# Mutating a minibinder against a Sel1 repeat protein

The target is a Sel1 repeat family protein from Thalassiosira oceanica.

Target sequence: MFHLGAKHENARYGLEKDVMRAIKLYERAAVLGVKGANYNLAYLYAKGIDVEKDMAKAVRHYYEAEAMSGDVSARYNLGCVEKDAGNHDLALQHWMISATMGHDDSLTAVKTFLMAGLATKADYAAALRGFQKATDGMSSSNRDEAKALWERDGS

Starting binder: DARAEIARLKRELREVKRRQREVRRRRRAAGGDDPALEAEHDRLIEREVDVLLELHTAAREAFGPAGQEEHLSEEYREDKAEIMA

Predicted structure:
């Protein structure tokens, strides 16, 4: 009983140390683009395991993980999270990325920021150019591009 | 009157967007490397942004700050619904 209890207490203290070290490692891995690190950080903050529960951080890490995999909706949601936190420059940066990936609601978000004075004319023009390029690319293929070249040569 | 000016700006915005679609179609047909079409597309994008801000300013002047935001939000929802139809 006492030896098991002492081992359990030592294991719990070791687990807290291991969790804090794991958080440090996950944070470094997340900076390096390891998607799984952000999922693990989201889980730790959502559950409050050896860190104070923080749902705002959990949600941010979850969307960062999804955005790293190219999920455009997650990038848009990350912009919404930053806007709600009052981080307008970060929100705009995220939405410009997702608009350039062809996301319609992200383009609307940049337009709304333009009207509110939170984005410049240049910001919206760049988002619009990127959006149109992305949506045009979605409808085109090598075959469509080859057709265009054949038609141009035939004129 | 202010409603007529807003209606005019909305018509201009639609026309600029229509011309952008036409230029993009022509750029695709030309293989995407036509500098004159690219420059025209850039001018039309800049025109869209200018018309959008003129429309915003006209709505603010017509309905004041408090009414402007509600009215523009309603009008933008209506414009989005027309585009998606």

All structures and outcomes here are computed predictions, with no binding measurements behind them.

## The binder's middle helix and its neighbors

Step 1. In the starting binder, H41 on helix 2 hydrogen-bonds to target Q132, and K80 on helix 3 grazes target D104. Would H41→L/K80→Q tighten or loosen the grip on the target?

Result: Neither, the prediction suggests. L41 loses the hydrogen bond, and Q80 still only grazes the target. Binder R27 gains a salt bridge to target D136 and binder R28 packs against it, perhaps compensating. Only improvements are carried forward, so the start remains the running best.

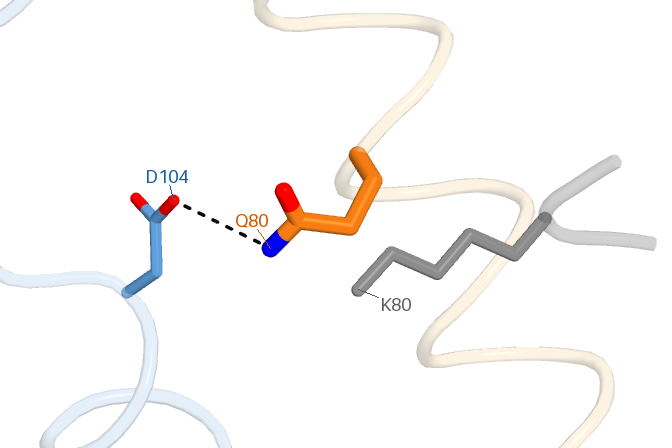
K80→Q near target D104, with the old binder laid onto the new pose, the old side chain gray, the new one orange and the target blue. These views use one predicted model apiece and draw its polar contacts as dashes; the discussion ignores those that don't recur across predictions.

Step 2. Binder V49, on helix 2, rests against target K121, Y124 and A125, while binder K80 brushes target D104. Is V49→A/K80→Q likely to strengthen binding?

Result: No, it is predicted to weaken it. A49 reaches only target K121, and Q80 has no lasting contact. Binder E48 now packs against and hydrogen-bonds to target Y124. In this setting that may not repay the lost valine packing, though neither mutation is tested alone.

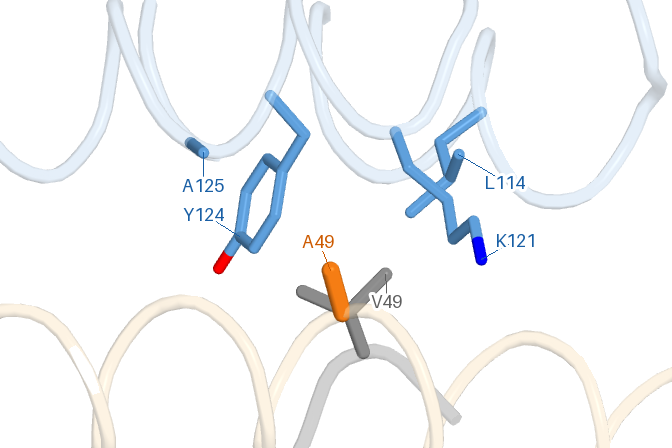
V49→A among target L114, K121, Y124 and A125.

Step 3. Binder I45, on helix 2, lies against target A125 and R129, while binder Y76, on helix 3, has no stable contact. Is the I45→V/Y76→F variant better, worse, or the same as the running best for binding?

Result: Worse, as modelled, with no reliable placement on the target. Each mutation removes little, a carbon from isoleucine and a hydroxyl from tyrosine. Shorter reach at 45 is a plausible cause, but the hydroxyl could matter too.

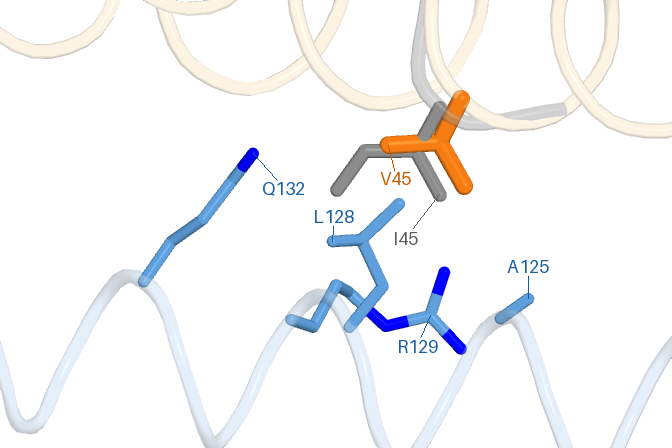
I45→V laid onto the earlier pose, near target A125, L128, R129 and Q132.

Step 4. On binder helix 1, R24 leans on target Q132 and D136, forming a salt bridge with the latter, while A29 has no steady partner. Binder E48 packs against target L128. Could R24→A/A29→W/E48→V cost the binder some of its grip?

Result: Yes, the predicted grip loosens greatly, and no trustworthy complex emerges. Alanine has neither the reach nor the charge to pair with an aspartate, which may explain part of the loss.

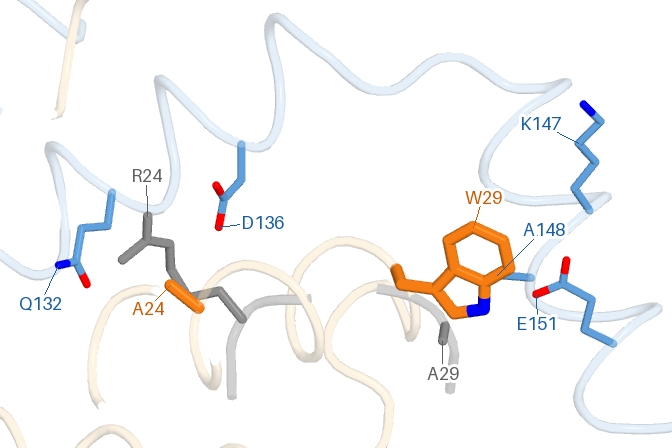
R24→A/A29→W laid onto the earlier pose, with target Q132, D136, K147, A148 and E151.

Step 5. On binder helix 2, E48 touches target L128 and D50 forms a salt bridge with target K121. Would E48→D/D50→L tighten or loosen the grip?

Result: Loosen it sharply, in a prediction that leaves the binder's position uncertain. Aspartate keeps the charge at 48 but may be too short to pack, and leucine cannot form a salt bridge. Either could be responsible.

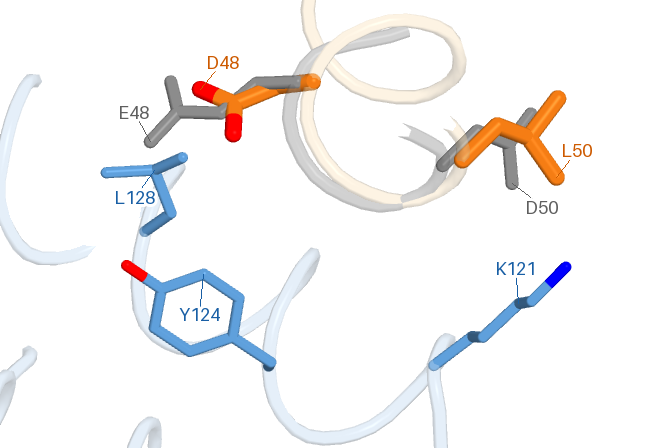
E48→D/D50→L laid onto the earlier pose, beside target K121, Y124 and L128.

Step 6. Early in binder helix 2, H41 hydrogen-bonds to target Q132 and D42 lightly touches target R129. Is H41→W/D42→F likely to strengthen binding?

Result: No, it is expected to weaken it severely, and no dependable pose is found. The large rings may crowd this polar patch, and phenylalanine removes a negative charge beside the target's arginine.

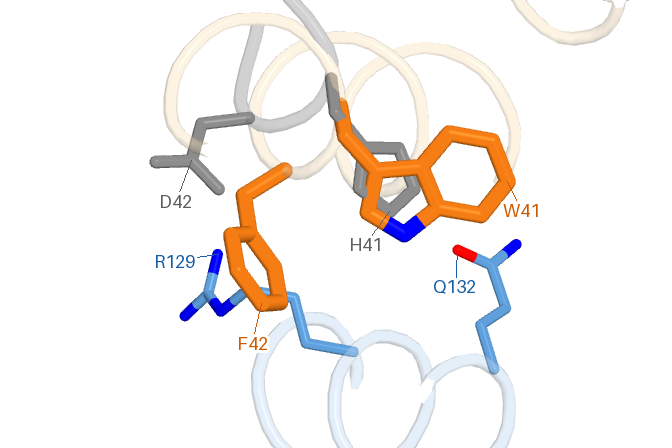
H41→W/D42→F laid onto the earlier pose, near target R129 and Q132.

Step 7. Binder A29 has no consistent contact, and binder D42 just reaches target R129. Is the A29→H/D42→P variant better, worse, or the same as the running best?

Result: Far worse in predicted binding, without a convincing docked arrangement. Proline lacks the backbone hydrogen that helical hydrogen bonds need, so distortion of helix 2 is a reasonable guess.

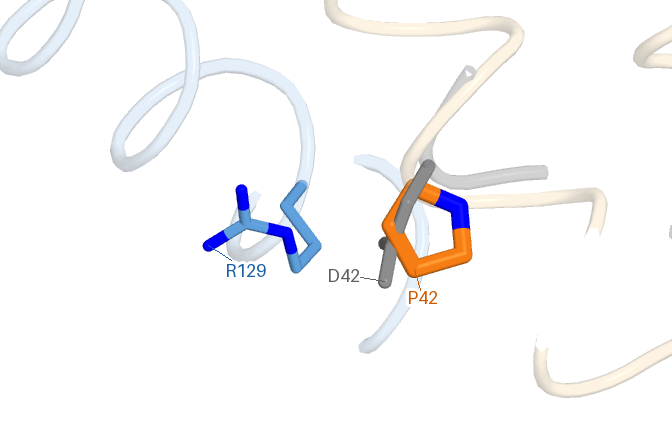
D42→P beside target R129.

## Around target K121 and M115

Step 8. Binder V49 sits against target K121, Y124 and A125, and binder H56, two turns along helix 2, meets target M115. Could V49→D/H56→M cost the binder some of its grip?

Result: Yes, the modelled grip is much looser, and the binder cannot be placed with confidence. Burying aspartate against largely nonpolar surface is probably costly, even with a lysine nearby. The methionine's share is unknown.

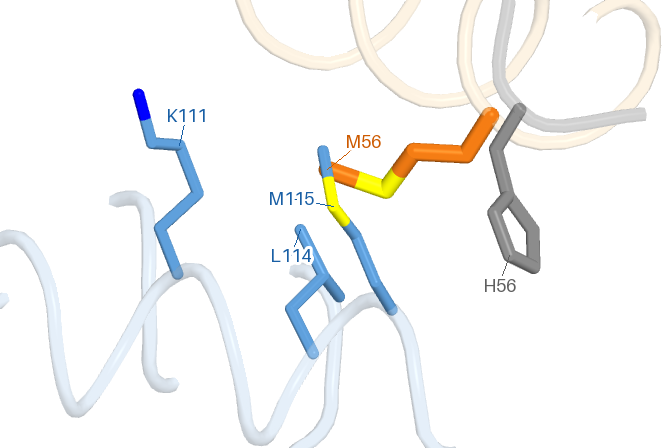
H56→M laid onto the earlier pose, near target K111, L114 and M115.

Step 9. On binder helix 2, L52 nestles among target K111, M115 and Y124, and binder H56 touches the same methionine. Would L52→Q/H56→V tighten or loosen the grip?

Result: Loosen it greatly, by prediction, with no reliable complex. Glutamine puts a polar amide where leucine offered a greasy surface, which likely suits this patch poorly. Valine, a weak helix former, may add to the cost.

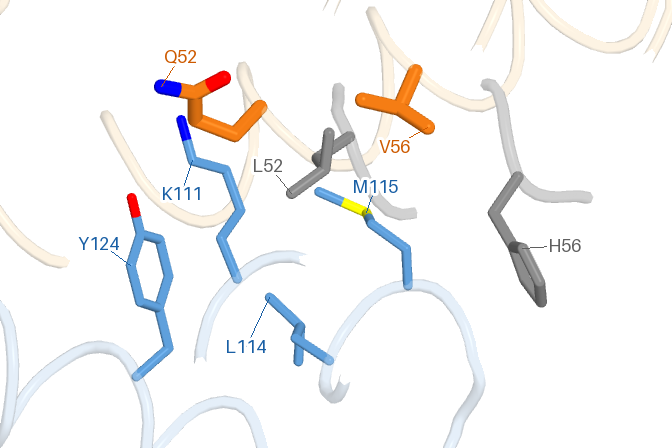
L52→Q/H56→V with target K111, L114, M115 and Y124.

## Around target Q132 and D136

Step 10. On binder helix 1, Q20 hydrogen-bonds to target Q132 and R28 forms a salt bridge with target D136. Binder K80 skims target D104. Is Q20→H/R28→G/K80→R likely to strengthen binding?

Result: No, computed binding is far weaker and the pose is uncertain. Histidine may not reproduce glutamine's hydrogen bond, while glycine removes a charge and may make helix 1 less stable. These effects cannot be separated here.

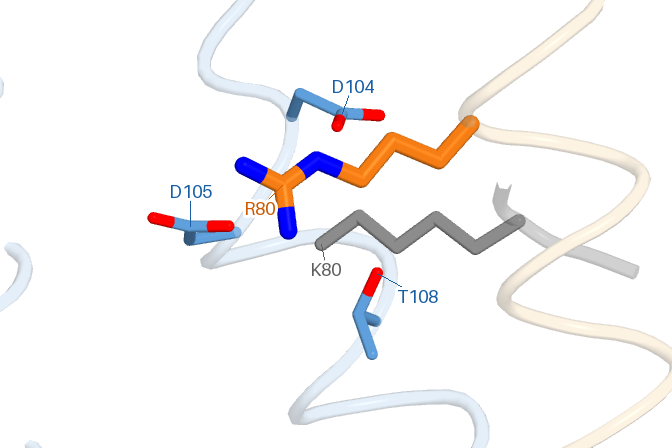
K80→R laid onto the earlier pose, near target D104, D105 and T108.

Step 11. Binder Q20 and R24 both contact target Q132, and R24 also pairs with target D136. Binder E48 rests on target L128. Is the Q20→R/R24→E/E48→M variant better, worse, or the same as the running best?

Result: Far worse, as predicted, with no credible placement. Reversing the charge at 24 would set one acid against another, so repulsion from target D136 may contribute.

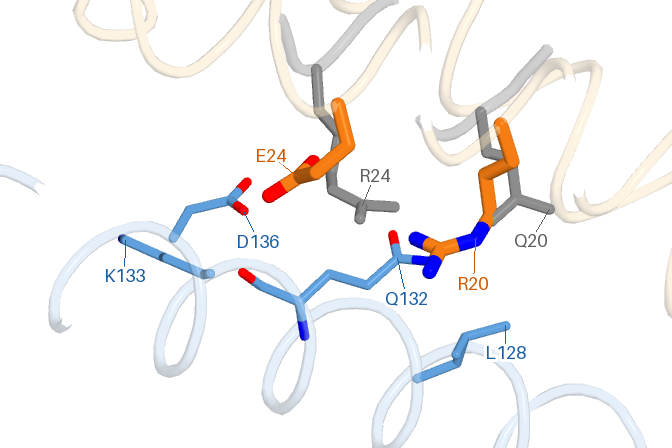
Q20→R/R24→E laid onto the earlier pose, with target L128, Q132, K133 and D136.

Step 12. Binder H41 hydrogen-bonds to target Q132, while binder A59, at the far end of helix 2, has no steady contact. Could H41→L/A59→M cost the binder some of its grip?

Result: No, the predicted grip tightens greatly, and this variant becomes the running best. L41 only grazes target Q132, and M59 has no stable partner, but the pose shifts. Binder R24 gains a hydrogen bond to target T135, binder R27 forms a salt bridge with target D136, and binder R28 packs against that aspartate. Binder E48 loses its packing on target L128.

The benefit seems indirect, perhaps through better seating of helix 1. H41→L brings no net gain in step 1, which hints at a role for M59, but K80→Q clouds that comparison.

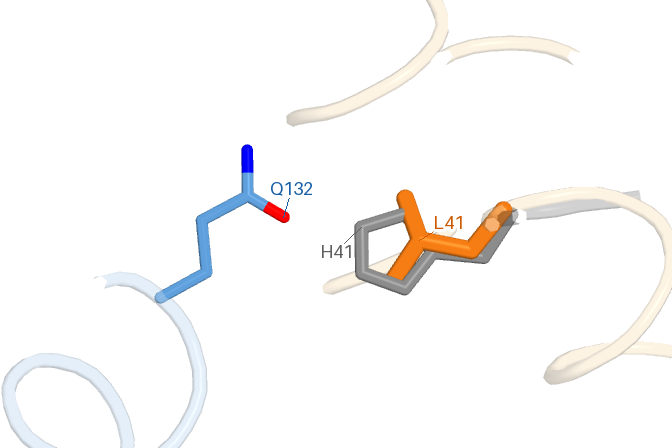
H41→L beside target Q132.

Step 13. Binder R24 now engages target Q132, T135 and D136. Binder L53 lies against target L114 and K121, and binder L72, on helix 3, against target M115. Would R24→Y/L53→I/L72→V tighten or loosen the grip?

Result: Loosen it severely, in a prediction with no dependable pose. Tyrosine cannot replace arginine's salt bridge, and isoleucine and valine, which branch close to the backbone, may fit less well than the leucines. None is kept.

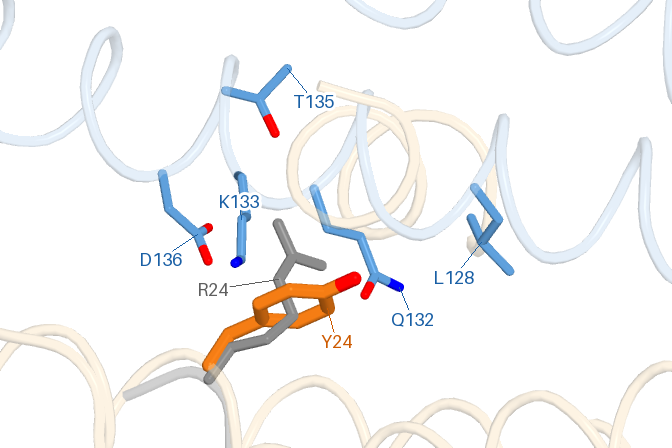
R24→Y laid onto the earlier pose, among target L128, Q132, K133, T135 and D136.

## Along helix 2 and the rim of the interface

Step 14. Binder V49 contacts target K121, Y124 and A125, binder L53 contacts target L114 and K121, and binder H56 contacts target M115. Is V49→A/L53→S/H56→G likely to strengthen binding?

Result: Yes, it is predicted to, and all three mutations join the running best. A49 and S53 rest on target K121, while G56 hardly reaches target M115. In a shifted pose, binder E48 packs against and hydrogen-bonds to target Y124, and binder L52 reaches target L114. Binder R28 stops packing against target D136, and binder E75 and K80 lose salt bridges to target K111 and D104, respectively.

Shrinking this face may let helix 2 settle more favorably. V49→A and the same E48 contacts also appear in the setback of step 2, so their value apparently depends on their surroundings.

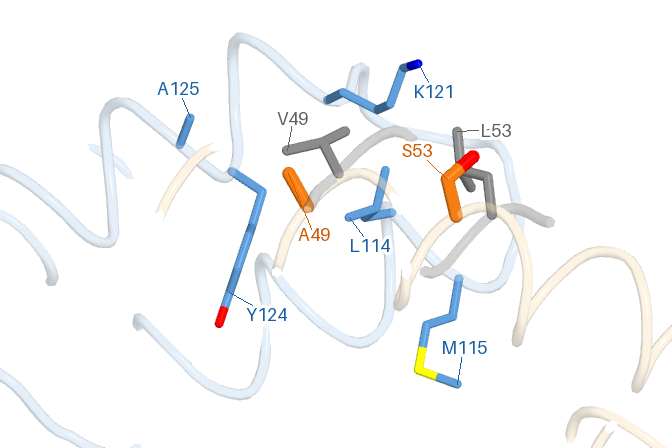
V49→A/L53→S with target L114, M115, K121, Y124 and A125.

Step 15. At opposite ends of binder helix 2, D42 now forms a salt bridge with target R129, and binder R60 brushes target A116 and G117. Is the D42→V/R60→H variant better, worse, or the same as the running best?

Result: About the same in predicted binding, so it is not kept. V42 merely grazes target R129, and H60 has no lasting contact. Salt bridges from binder E46 to target R129 and from binder K80 to target D105 also disappear. Such pairs may add little when water competes for the charges.

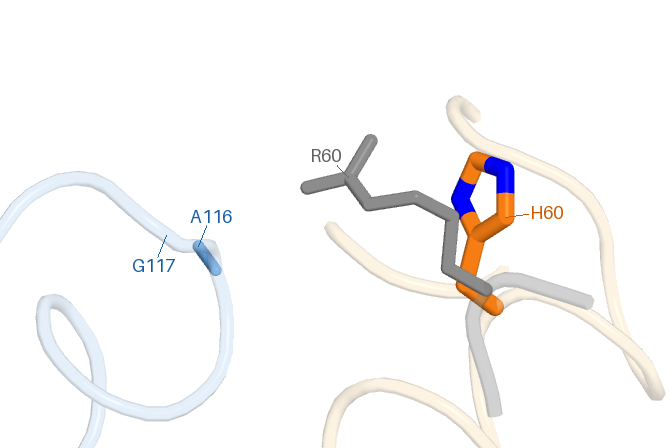
R60→H near target A116 and G117.

Step 16. Binder R28 forms a salt bridge with target D136, and binder R60 skims target A116 and G117. Could R28→L/R60→K cost the binder some of its grip?

Result: No, the modelled grip stays about as before, and the running best stands. L28 just touches target D136, and K60 just touches target A116. Binder R24 and R27 probably satisfy that aspartate already, so the loss in step 10 may owe little to the missing charge at 28.

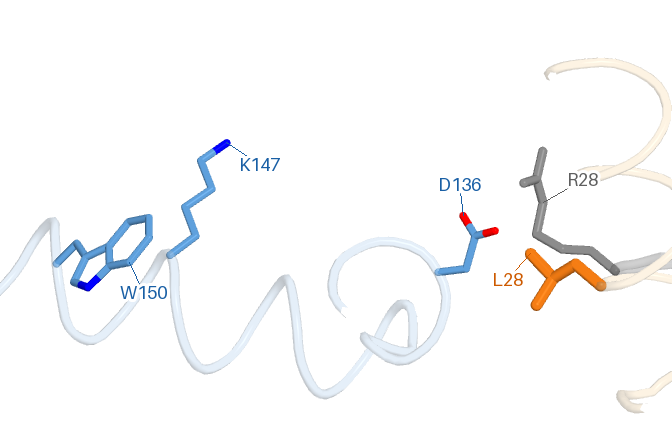
R28→L with target D136, K147 and W150.

Step 17. Binder E46, on helix 2, forms a salt bridge with target R129, as binder K80 does with target D105. Would E46→Q/K80→R tighten or loosen the grip?

Result: Neither is expected, and the running best is unchanged. Q46 only brushes target A125 and R129, R80 switches to target D84, and binder E48 regains packing on target L128. As in step 15, these outer charge pairs appear dispensable.

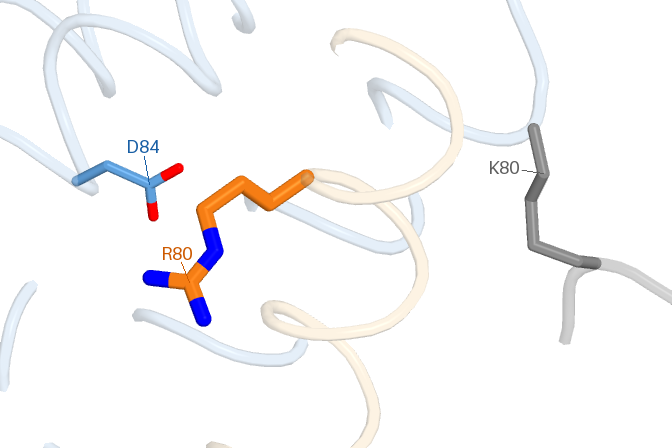
K80→R near target D84, with the old binder laid onto the new pose.

Step 18. Binder R24 engages target Q132, T135 and D136, binder L41 grazes target Q132, and binder I45 packs against target A125, L128 and R129. Is R24→F/L41→W/I45→V likely to strengthen binding?

Result: No, predicted binding is far weaker. The pose shifts, with F24 and W41 both lying against target Q132 and W150, while V45 loses target R129. The polar bonds of R24 vanish, along with binder Q20's hydrogen bond to target Q132 and binder R27's salt bridge to target D136. New aromatic packing apparently cannot replace that polar network.

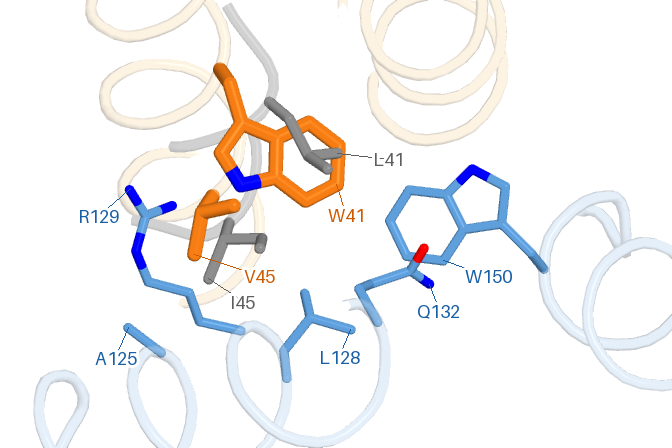
L41→W/I45→V among target A125, L128, R129, Q132 and W150.

Step 19. Binder E22 and R25, on helix 1, have no stable contacts, and binder R60 lightly touches target A116 and G117. Is the E22→H/R25→I/R60→Q variant better, worse, or the same as the running best?

Result: About the same, as computed, so it is set aside. None of the new side chains holds a steady contact with the target, which probably explains the tolerance.

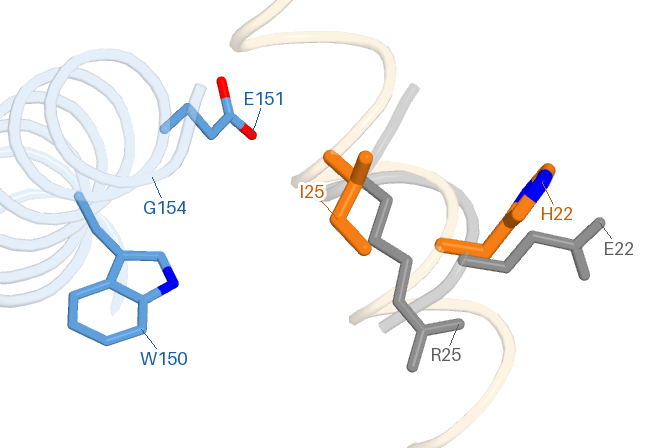
E22→H/R25→I with target W150, E151 and G154.

## The whole interface

The best design overall comes from step 14 and carries H41→L/V49→A/L53→S/H56→G/A59→M. It is predicted to bind far better than the start, through a confidently modelled interface.

Final binder: DARAEIARLKRELREVKRRQREVRRRRRAAGGDDPALEAELDRLIEREADVLSELGTAMREAFGPAGQEEHLSEEYREDKAEIMA

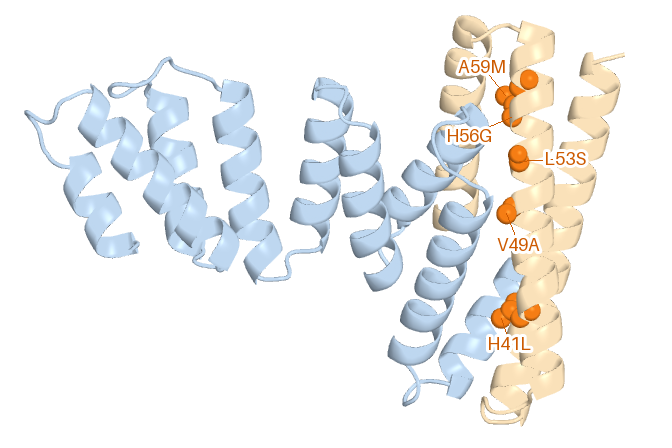
The final complex, with the target pale blue, the binder pale orange and side chains that differ from the start as orange spheres.

On binder helix 1, the predictions favor long polar and positive side chains: Q20 for target Q132, R24 for target T135 and D136, and R27 for that same aspartate. Every variant replacing R24 fares far worse, though each carries other mutations too.

On helix 2, they favor nonpolar packing, with binder I45 against target A125, L128 and R129, and binder L52 against target K111, L114, M115 and Y124. The binder's acids E48 and D50 serve target Y124 and K121, respectively. Small residues at binder positions 49, 53 and 56 are favored as a group, and L41 with M59 as a pair.

Binder L55, Q68 and L72 surround target M115, binder Y76 meets target D105 and T108, and binder D79 pairs with target K111, though their individual worth is untested. Binder positions 22, 25, 28, 42, 46, 60 and 80 each accept at least one replacement.

The predictions argue against losing arginine at 24, shortening I45 or E48, and placing tryptophan at 41, proline at 42, an acid at 49 or a polar residue at 52. All these warnings come from combined mutations, so they are firmest for the combinations tried.